# Mutating a minibinder against a DUF2513 domain-containing protein

Target, a DUF2513 domain-containing protein from Oscillospiraceae: MKRDMDLIRDILLQIEKQDINMSQYEPIAVEGHTPMEVMQHVKLMEQRGLVKDCLYDFACNTCVRTITWEGYDYLELIRQDTIWNKTKKTIAEKGLAITVGTIKTIATAFITAAAEGVANSIIKNGGQV

Starting minibinder, 85 residues: SREARNLRQIRAVAAMLDSDEAFGRFLGSLSPADAAWFAQPAVRENNQEFLRKADAGDPRYRALFVRLSRTDRHLRLALRFVASQ

Predicted starting complex, target first:
């Protein structure tokens, strides 16, 4: 199975949407992907430390109770479609492997540049907005 | 008791999945599509792990076993097979 970093992002977003006070387990479902694909990716995400307290059932459905601190920090880097798409494009253009590490490095660079642009605009306008 | 019956069912399906001979008979009892699904190594390994955790008494896995025994087509096929043995 080829690791799909788009799917991993979508899984994190789906877990975040779930009602944490539910009395029943709610399987993670991502349109266009099988329960087996989702389960195998969640196992990789658990190994990487992005999620924990995972439950894998007989139907190969997956329930996740917890996004870790590292998982949330990772998601915040790539939550915005603009940053995510630029990050993937840059990784491909530079011939880098697409990994959590390269994604974090490149996405952080885009976020830093955006923040510097806002700060420079504030400085140029004398802080008046 | 219901708990004792659930445990017997858990162990019966686990024993079937852990025996190549019994598993082969199970696959032979299924439609080609269902047999192909169960024959996947990732499915067999996941189902074995699920049943190990249920057998160990993990309350989340026990609750899922009870729910899936009523709602999940694949678990119902496995339960029907072991009941017929």
């Amino acid at each position: 199975m080829k690791r799909d970093m788009d799917l991993i992002r979508d899984i994190l977003l789906q877990i975040e949407k779930q009602d944490i006070n539910m009395s029943q387990y709610e399987p993670i479902a991502v349109e266009g992907h099988t329960p087996m694909e989702v389960m195998q990716h969640v196992k990789l995400m658990e190994q990487r430390g992005l999620v924990k307290d995972c439950l894998y059932d007989f139907a190969c459905n997956t329930c996740v109770r917890t996004i870790t601190w590292e998982g949330y920090d990772y998601l915040e880097l790539i939550r915005q479609d603009t940053i995510w798409n630029k990050t993937k494009k840059t990784i491909a253009e530079k011939g880098l492997a697409i990994t959590v590490g390269t994604i974090k490095t490149i996405a952080t660079a885009f976020i830093t540049a955006a923040a510097e642009g806002v700060a420079n605009s504030i400085i140029k306008n004398g802080g008046q907005v | 008791s219901r708990e004792a019956r659930n445990l017997r069912q858990i162990r019966a399906v686990a024993a079937m999945l852990d025996s190549d001979e019994a598993f082969g008979r199970f696959l032979g009892s299924l439609s080609p599509a269902d047999a192909a699904w169960f024959a996947q190594p990732a499915v067999r390994e996941n189902n074995q792990e699920f049943l190990r955790k249920a057998d160990a008494g993990d309350p989340r896995y026990r609750a899922l076993f009870v729910r899936l025994s009523r709602t999940d087509r694949h678990l119902r096929l496995a339960l029907r097979f072991v009941a017929s043995q």

The site included the target's strand residues L55, Y56, D57 and C60, the intervening loop residues F58 and A59, and helical residues M36, M39 and K43. Side chains from several binder helices gathered around the target's F58 ring.

All structures and binding effects here were computed rather than measured, and may be mistaken. Each mutant was made from the working design, the best so far, and its mutations were kept only if predicted affinity increased.

## 1. F38L and F50R

Binder F38, in helix 3, touched target F58, while F50, in helix 4, lay against target D57 and F58. Predicted affinity decreased sharply, and no reliable complex emerged. Removing two aromatic rings may have left the target's F58 poorly supported.

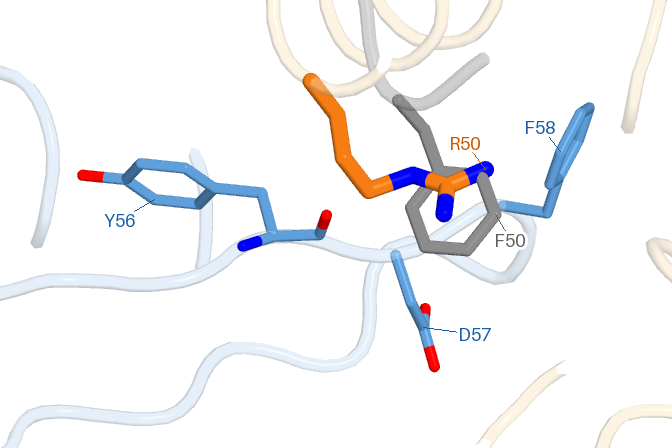
F50R near target Y56, D57 and F58, with the old side chain gray, the new one orange and target residues blue. The close-ups each come from a single predicted structure, whose polar contacts are dashed; the text goes by what most predictions agree on, which may be fewer bonds.

## 2. N46R and H74R

In helix 4, binder N46 touched target M39 and C60 and hydrogen-bonded to the target's D57 backbone. Binder H74, in helix 6, grazed target F58. The pair caused a large decrease in predicted affinity. The binder could not be placed reliably, perhaps because arginine was too long for the space asparagine had occupied.

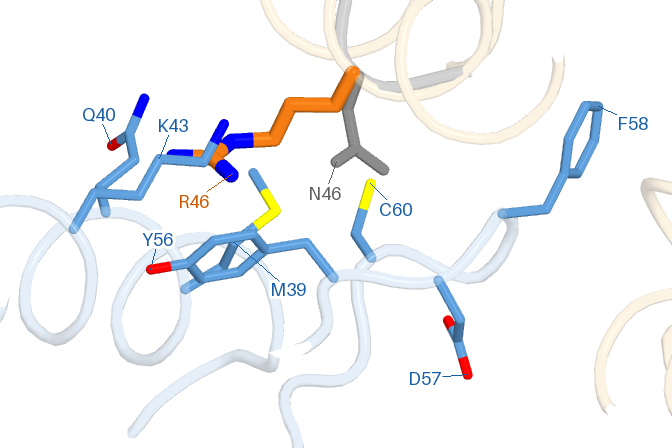
N46R overlaid on the working design's pose, near target M39, K43, D57 and C60.

## 3. R60Q and Y61E

Both helix 5 residues rested on target L55, and binder R60 sat near the similarly charged target R65. Predicted affinity was essentially unchanged. Q60 kept the L55 contact, whereas E61 nearly lost it. Relief of repulsion may have offset lost packing, or neither mattered much.

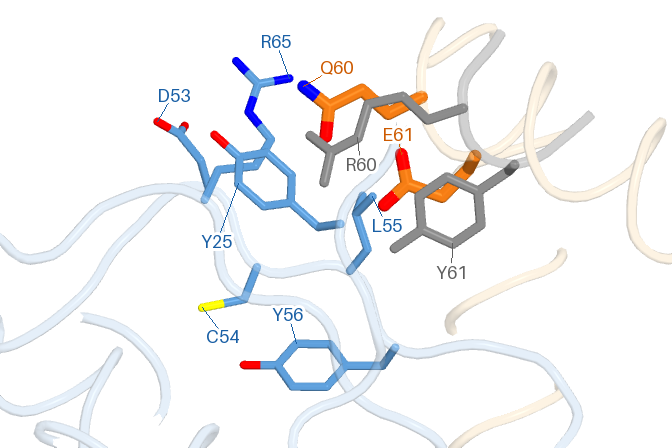
R60Q and Y61E beside target L55, Y56 and R65.

## 4. N46K and L75W

Binder N46 bonded to the target's D57 backbone, and L75, in helix 6, touched target F58. Predicted affinity decreased greatly, leaving no dependable binding geometry. Lysine may have disrupted the bond, or tryptophan may have crowded the target's ring.

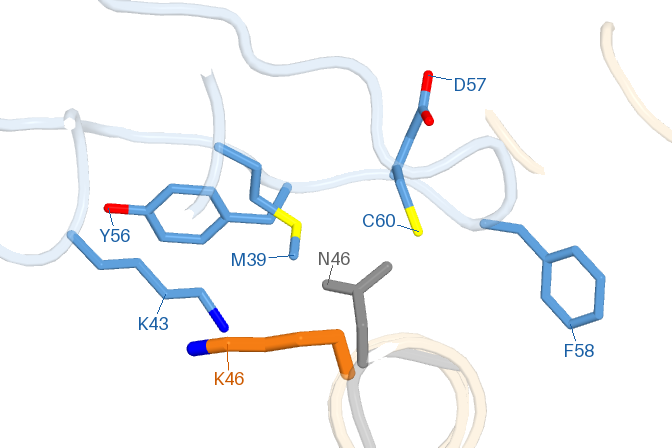
N46K superimposed on the working design's pose, with target M39, K43, D57 and C60.

## 5. N47V and H74V

Binder N47, in helix 4, lay against target F58, which H74 only brushed. A steep decrease in predicted affinity followed. The modelled complex was too uncertain to explain it, although valine's branching near the backbone generally suits helices poorly.

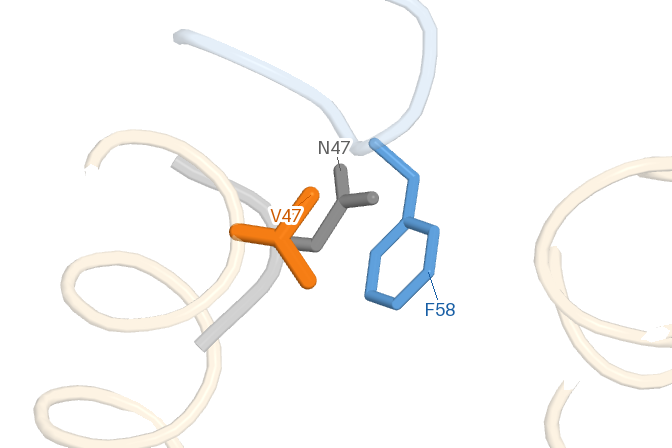
N47V next to target F58.

## 6. N46H and N47L

Binder N46 contacted target M39, D57 and C60, and N47 contacted target F58. Predicted affinity decreased. H46 preserved the backbone bond and also reached target Y56, while L47 stayed on target F58. Binder F38 left that ring and L68 joined it. With so much retained, the contacts offered no clear explanation.

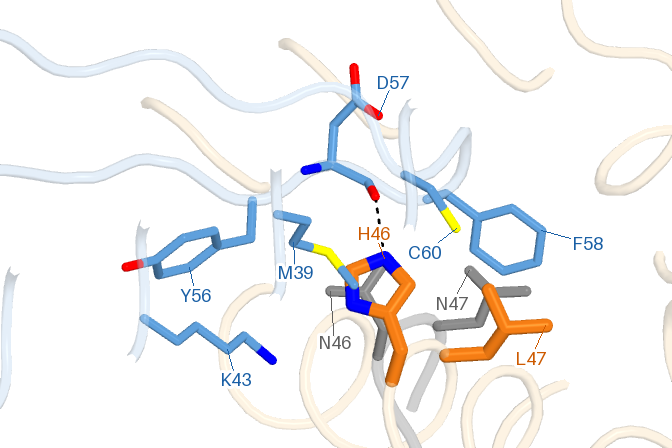
N46H and N47L among target M39, Y56, D57, F58 and C60.

## 7. N46D and F50Y

Binder N46 bonded to the target's D57 backbone, and F50, one helical turn away, touched target D57 and F58. This mutant's predicted affinity decreased sharply, with no trustworthy placement. Aspartate resembles asparagine in size, but adds a charge and cannot donate a side-chain hydrogen bond, either of which could have hurt.

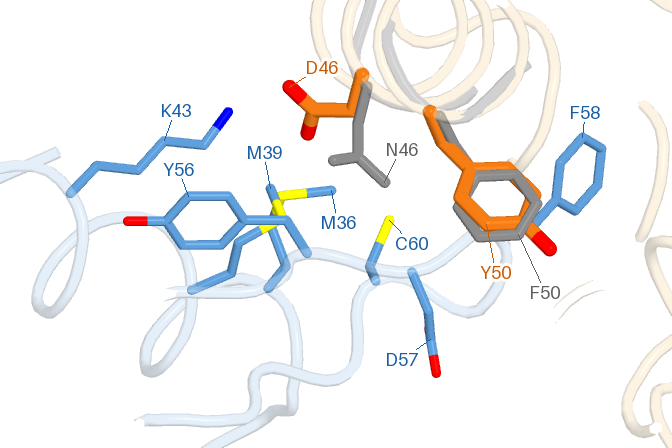
N46D and F50Y overlaid on the working design's pose, near target M39, D57, F58 and C60.

## 8. N47Q and R67Y

Binder N47 touched target F58, while R67, in helix 5, scarcely reached target Y25. Predicted affinity increased greatly, and both mutations entered the working design.

Q47 still lay against target F58 and now hydrogen-bonded to its backbone, although binder F38 drew away from the ring. Y67 made no lasting target contact. Glutamine's extra methylene probably brought its amide within bonding distance, but neither mutation was tested alone.

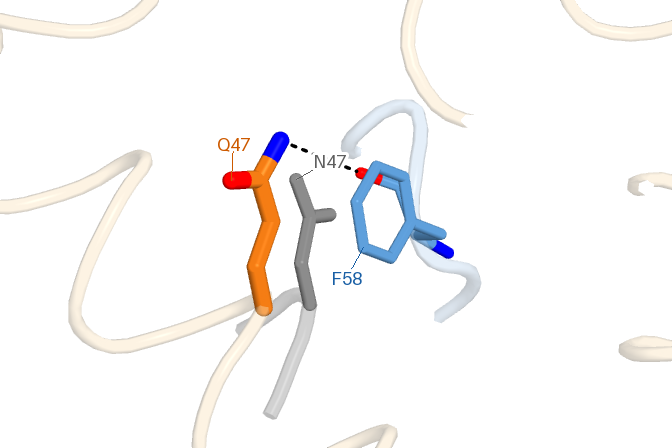
N47Q beside target F58.

## 9. F50Y and L68Q

Binder F50 rested on target D57 and F58, and L68, in helix 5, also met D57. Predicted affinity increased, so this mutant became the working design.

Y50 retained the ring's contacts. Q68 stayed against target D57 and hydrogen-bonded to it and to the F58 backbone, while binder L51 loosened from F58. An amide plausibly suited the charged aspartate better than leucine had, though either mutation could have contributed. Tyrosine's acceptance here also cast suspicion on N46D in mutant 7.

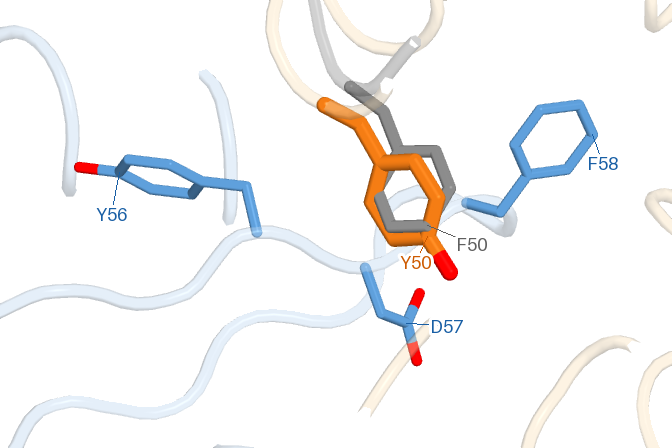
F50Y with target Y56, D57 and F58.

## 10. F38L and Y50I

Binder F38 now only skimmed target F58, whereas Y50 leaned on target D57 and F58. There was a large decrease in predicted affinity, and no convincing complex. Isoleucine may have been unable to replace tyrosine's flat face, but F38L, shared with mutant 1, was also a suspect.

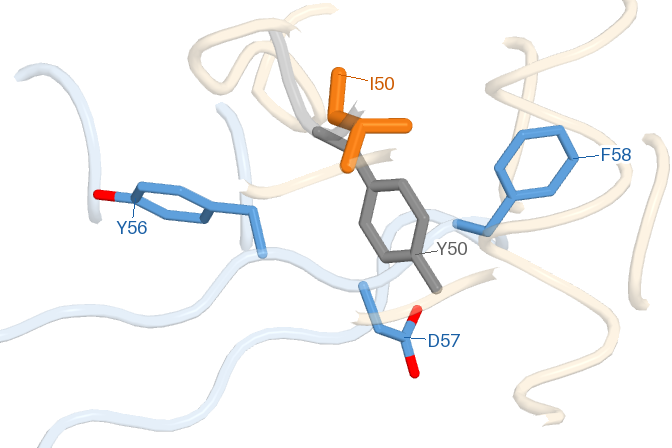
Y50I laid onto the working design's pose, beside target Y56, D57 and F58.

## 11. Y50H and D72N

Binder Y50 contacted target D57 and F58, and the binder's loop residue D72 lightly touched target F58 and A59. Predicted affinity decreased. H50 gained a hydrogen bond to the target's Y56 backbone but lost F58, and N72 remained peripheral. The new bond and added contacts elsewhere apparently did not repay the lost ring packing.

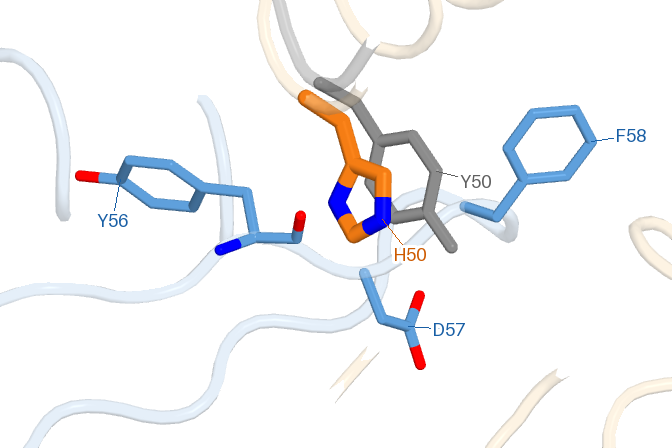
Y50H near target Y56, D57 and F58.

## 12. V43I and Y50R

In helix 4, binder V43 touched target M36 and C60, and Y50 covered target D57 and F58. Predicted affinity decreased steeply. R50 kept those contacts and bonded to the target's Y56 backbone, but brought positive charge near target K43. Binder I43 and W37 both lost target C60. Repulsion and disturbed packing may each have contributed.

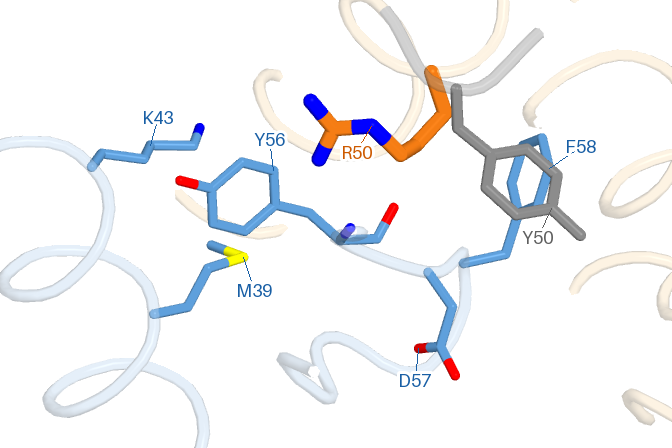
Y50R among target K43, Y56, D57 and F58.

## 13. L51A and Q68Y

Binder L51, in helix 4, grazed target F58, while Q68 hydrogen-bonded to target D57 and the F58 backbone. The result was a large decrease in predicted affinity. A51 had no persistent target contact, and Y68 touched D57 without either bond. Losing those bonds was a likely cause, though alanine may also have weakened the binder's core.

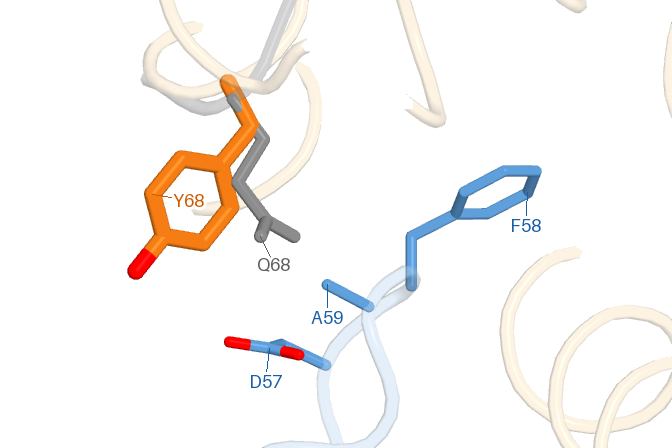
Q68Y beside target D57, F58 and A59.

## 14. N46M and Q68L

Both binder amides hydrogen-bonded to the target's D57–F58 segment. Replacing them decreased predicted affinity greatly. M46 spread across more of the target, reaching Y56 and F58, and L68 still touched target D57, but neither made hydrogen bonds. Extra nonpolar contact seemed a poor substitute for satisfying the target's polar groups.

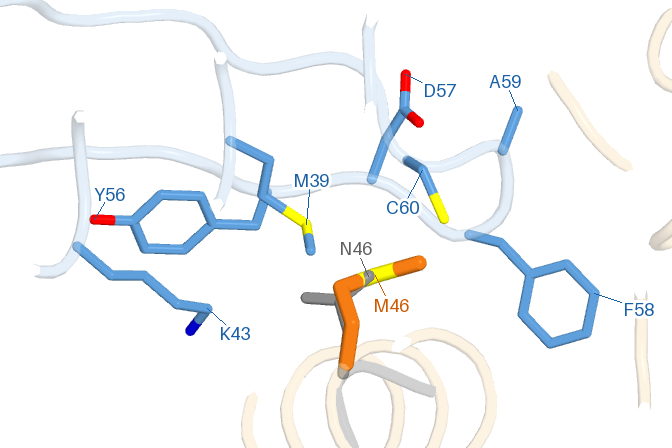
N46M with target M39, Y56, D57, F58 and C60.

## 15. F38D and L75M

Binder F38 was at the fringe of target F58, and L75 sat against it. Predicted affinity decreased sharply. M75 kept its contact, while D38 made no stable one. Elsewhere, binder V13 lost target F58, V43 lost target C60, and Q47 lost its backbone bond. These scattered losses suggested that a charge at position 38 disturbed how the binder's helices fitted together.

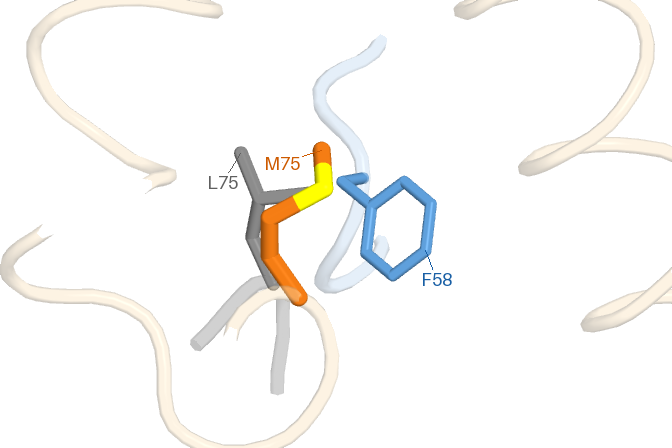
L75M next to target F58.

## 16. D72E and H74R

Binder D72 brushed target F58 and A59, and H74 by now rested on F58. Predicted affinity held about level, so neither mutation was kept. E72 reached target A59, and R74 maintained the F58 contact. This tolerance pointed toward N46R as the problem in mutant 2, although the background differed.

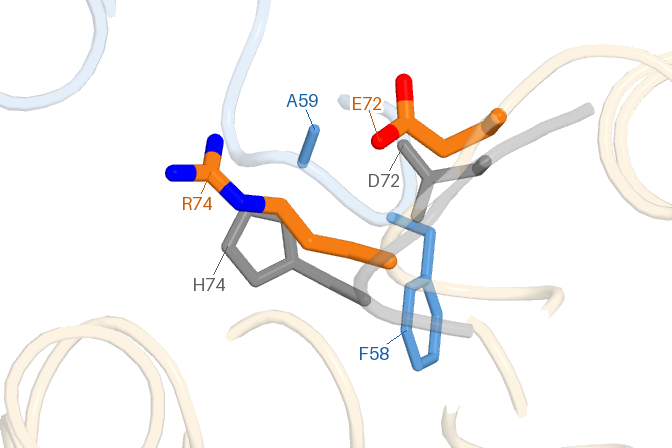
D72E and H74R near target F58 and A59.

## 17. P32G and R60E

Binder P32, in helix 3, had no regular target contact, while R60 touched target L55 and bonded to the target's D53 backbone. Predicted affinity hardly moved, and the working design stood. G32 stayed off the interface, and E60 exchanged arginine's contacts for a salt bridge with target R65, possibly an even trade.

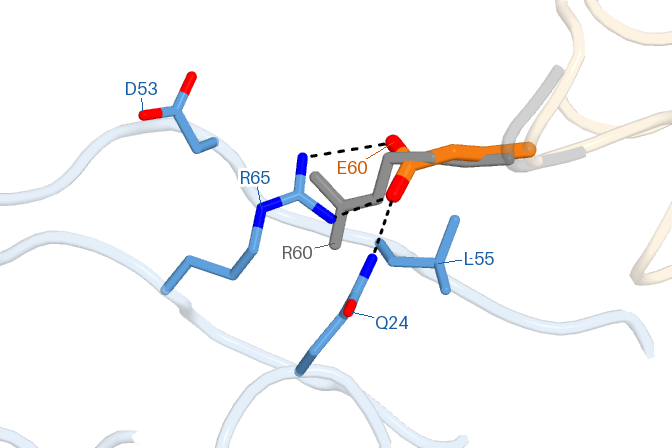
R60E with target D53, L55 and R65.

## The final design and what the target wanted

The best design was mutant 9, carrying N47Q, F50Y, R67Y and L68Q, with predicted affinity far above that of the start.

Final sequence: SREARNLRQIRAVAAMLDSDEAFGRFLGSLSPADAAWFAQPAVRENQQEYLRKADAGDPRYRALFVYQSRTDRHLRLALRFVASQ

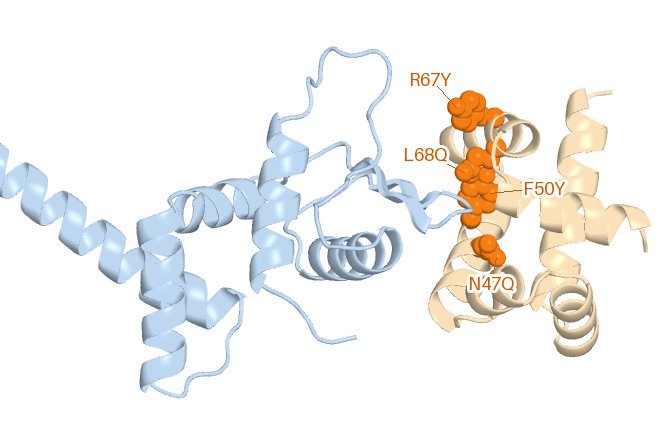
The final complex, with the target pale blue, the binder pale orange and side chains differing from the start as orange spheres.

The predictions favored a binder that enclosed the target's F58 ring while hydrogen-bonding to the D57–F58 segment. Neutral amides at binder N46, Q47 and Q68 supplied those bonds. A six-membered aromatic ring at binder position 50 joined V13, H74, L75 and A78 around target F58, while binder W37 and V43 covered target C60. Binder positions 60, 61, 72 and 74 accepted some polar or charged replacements with little predicted effect.

Because mutations came in pairs, these individual preferences remained inferences. The predictions favored keeping binder F38 despite its marginal target contact, and disfavored every tested replacement of N46, hydrophobic side chains in place of the amides at 47 and 68, and arginine, histidine or isoleucine at position 50.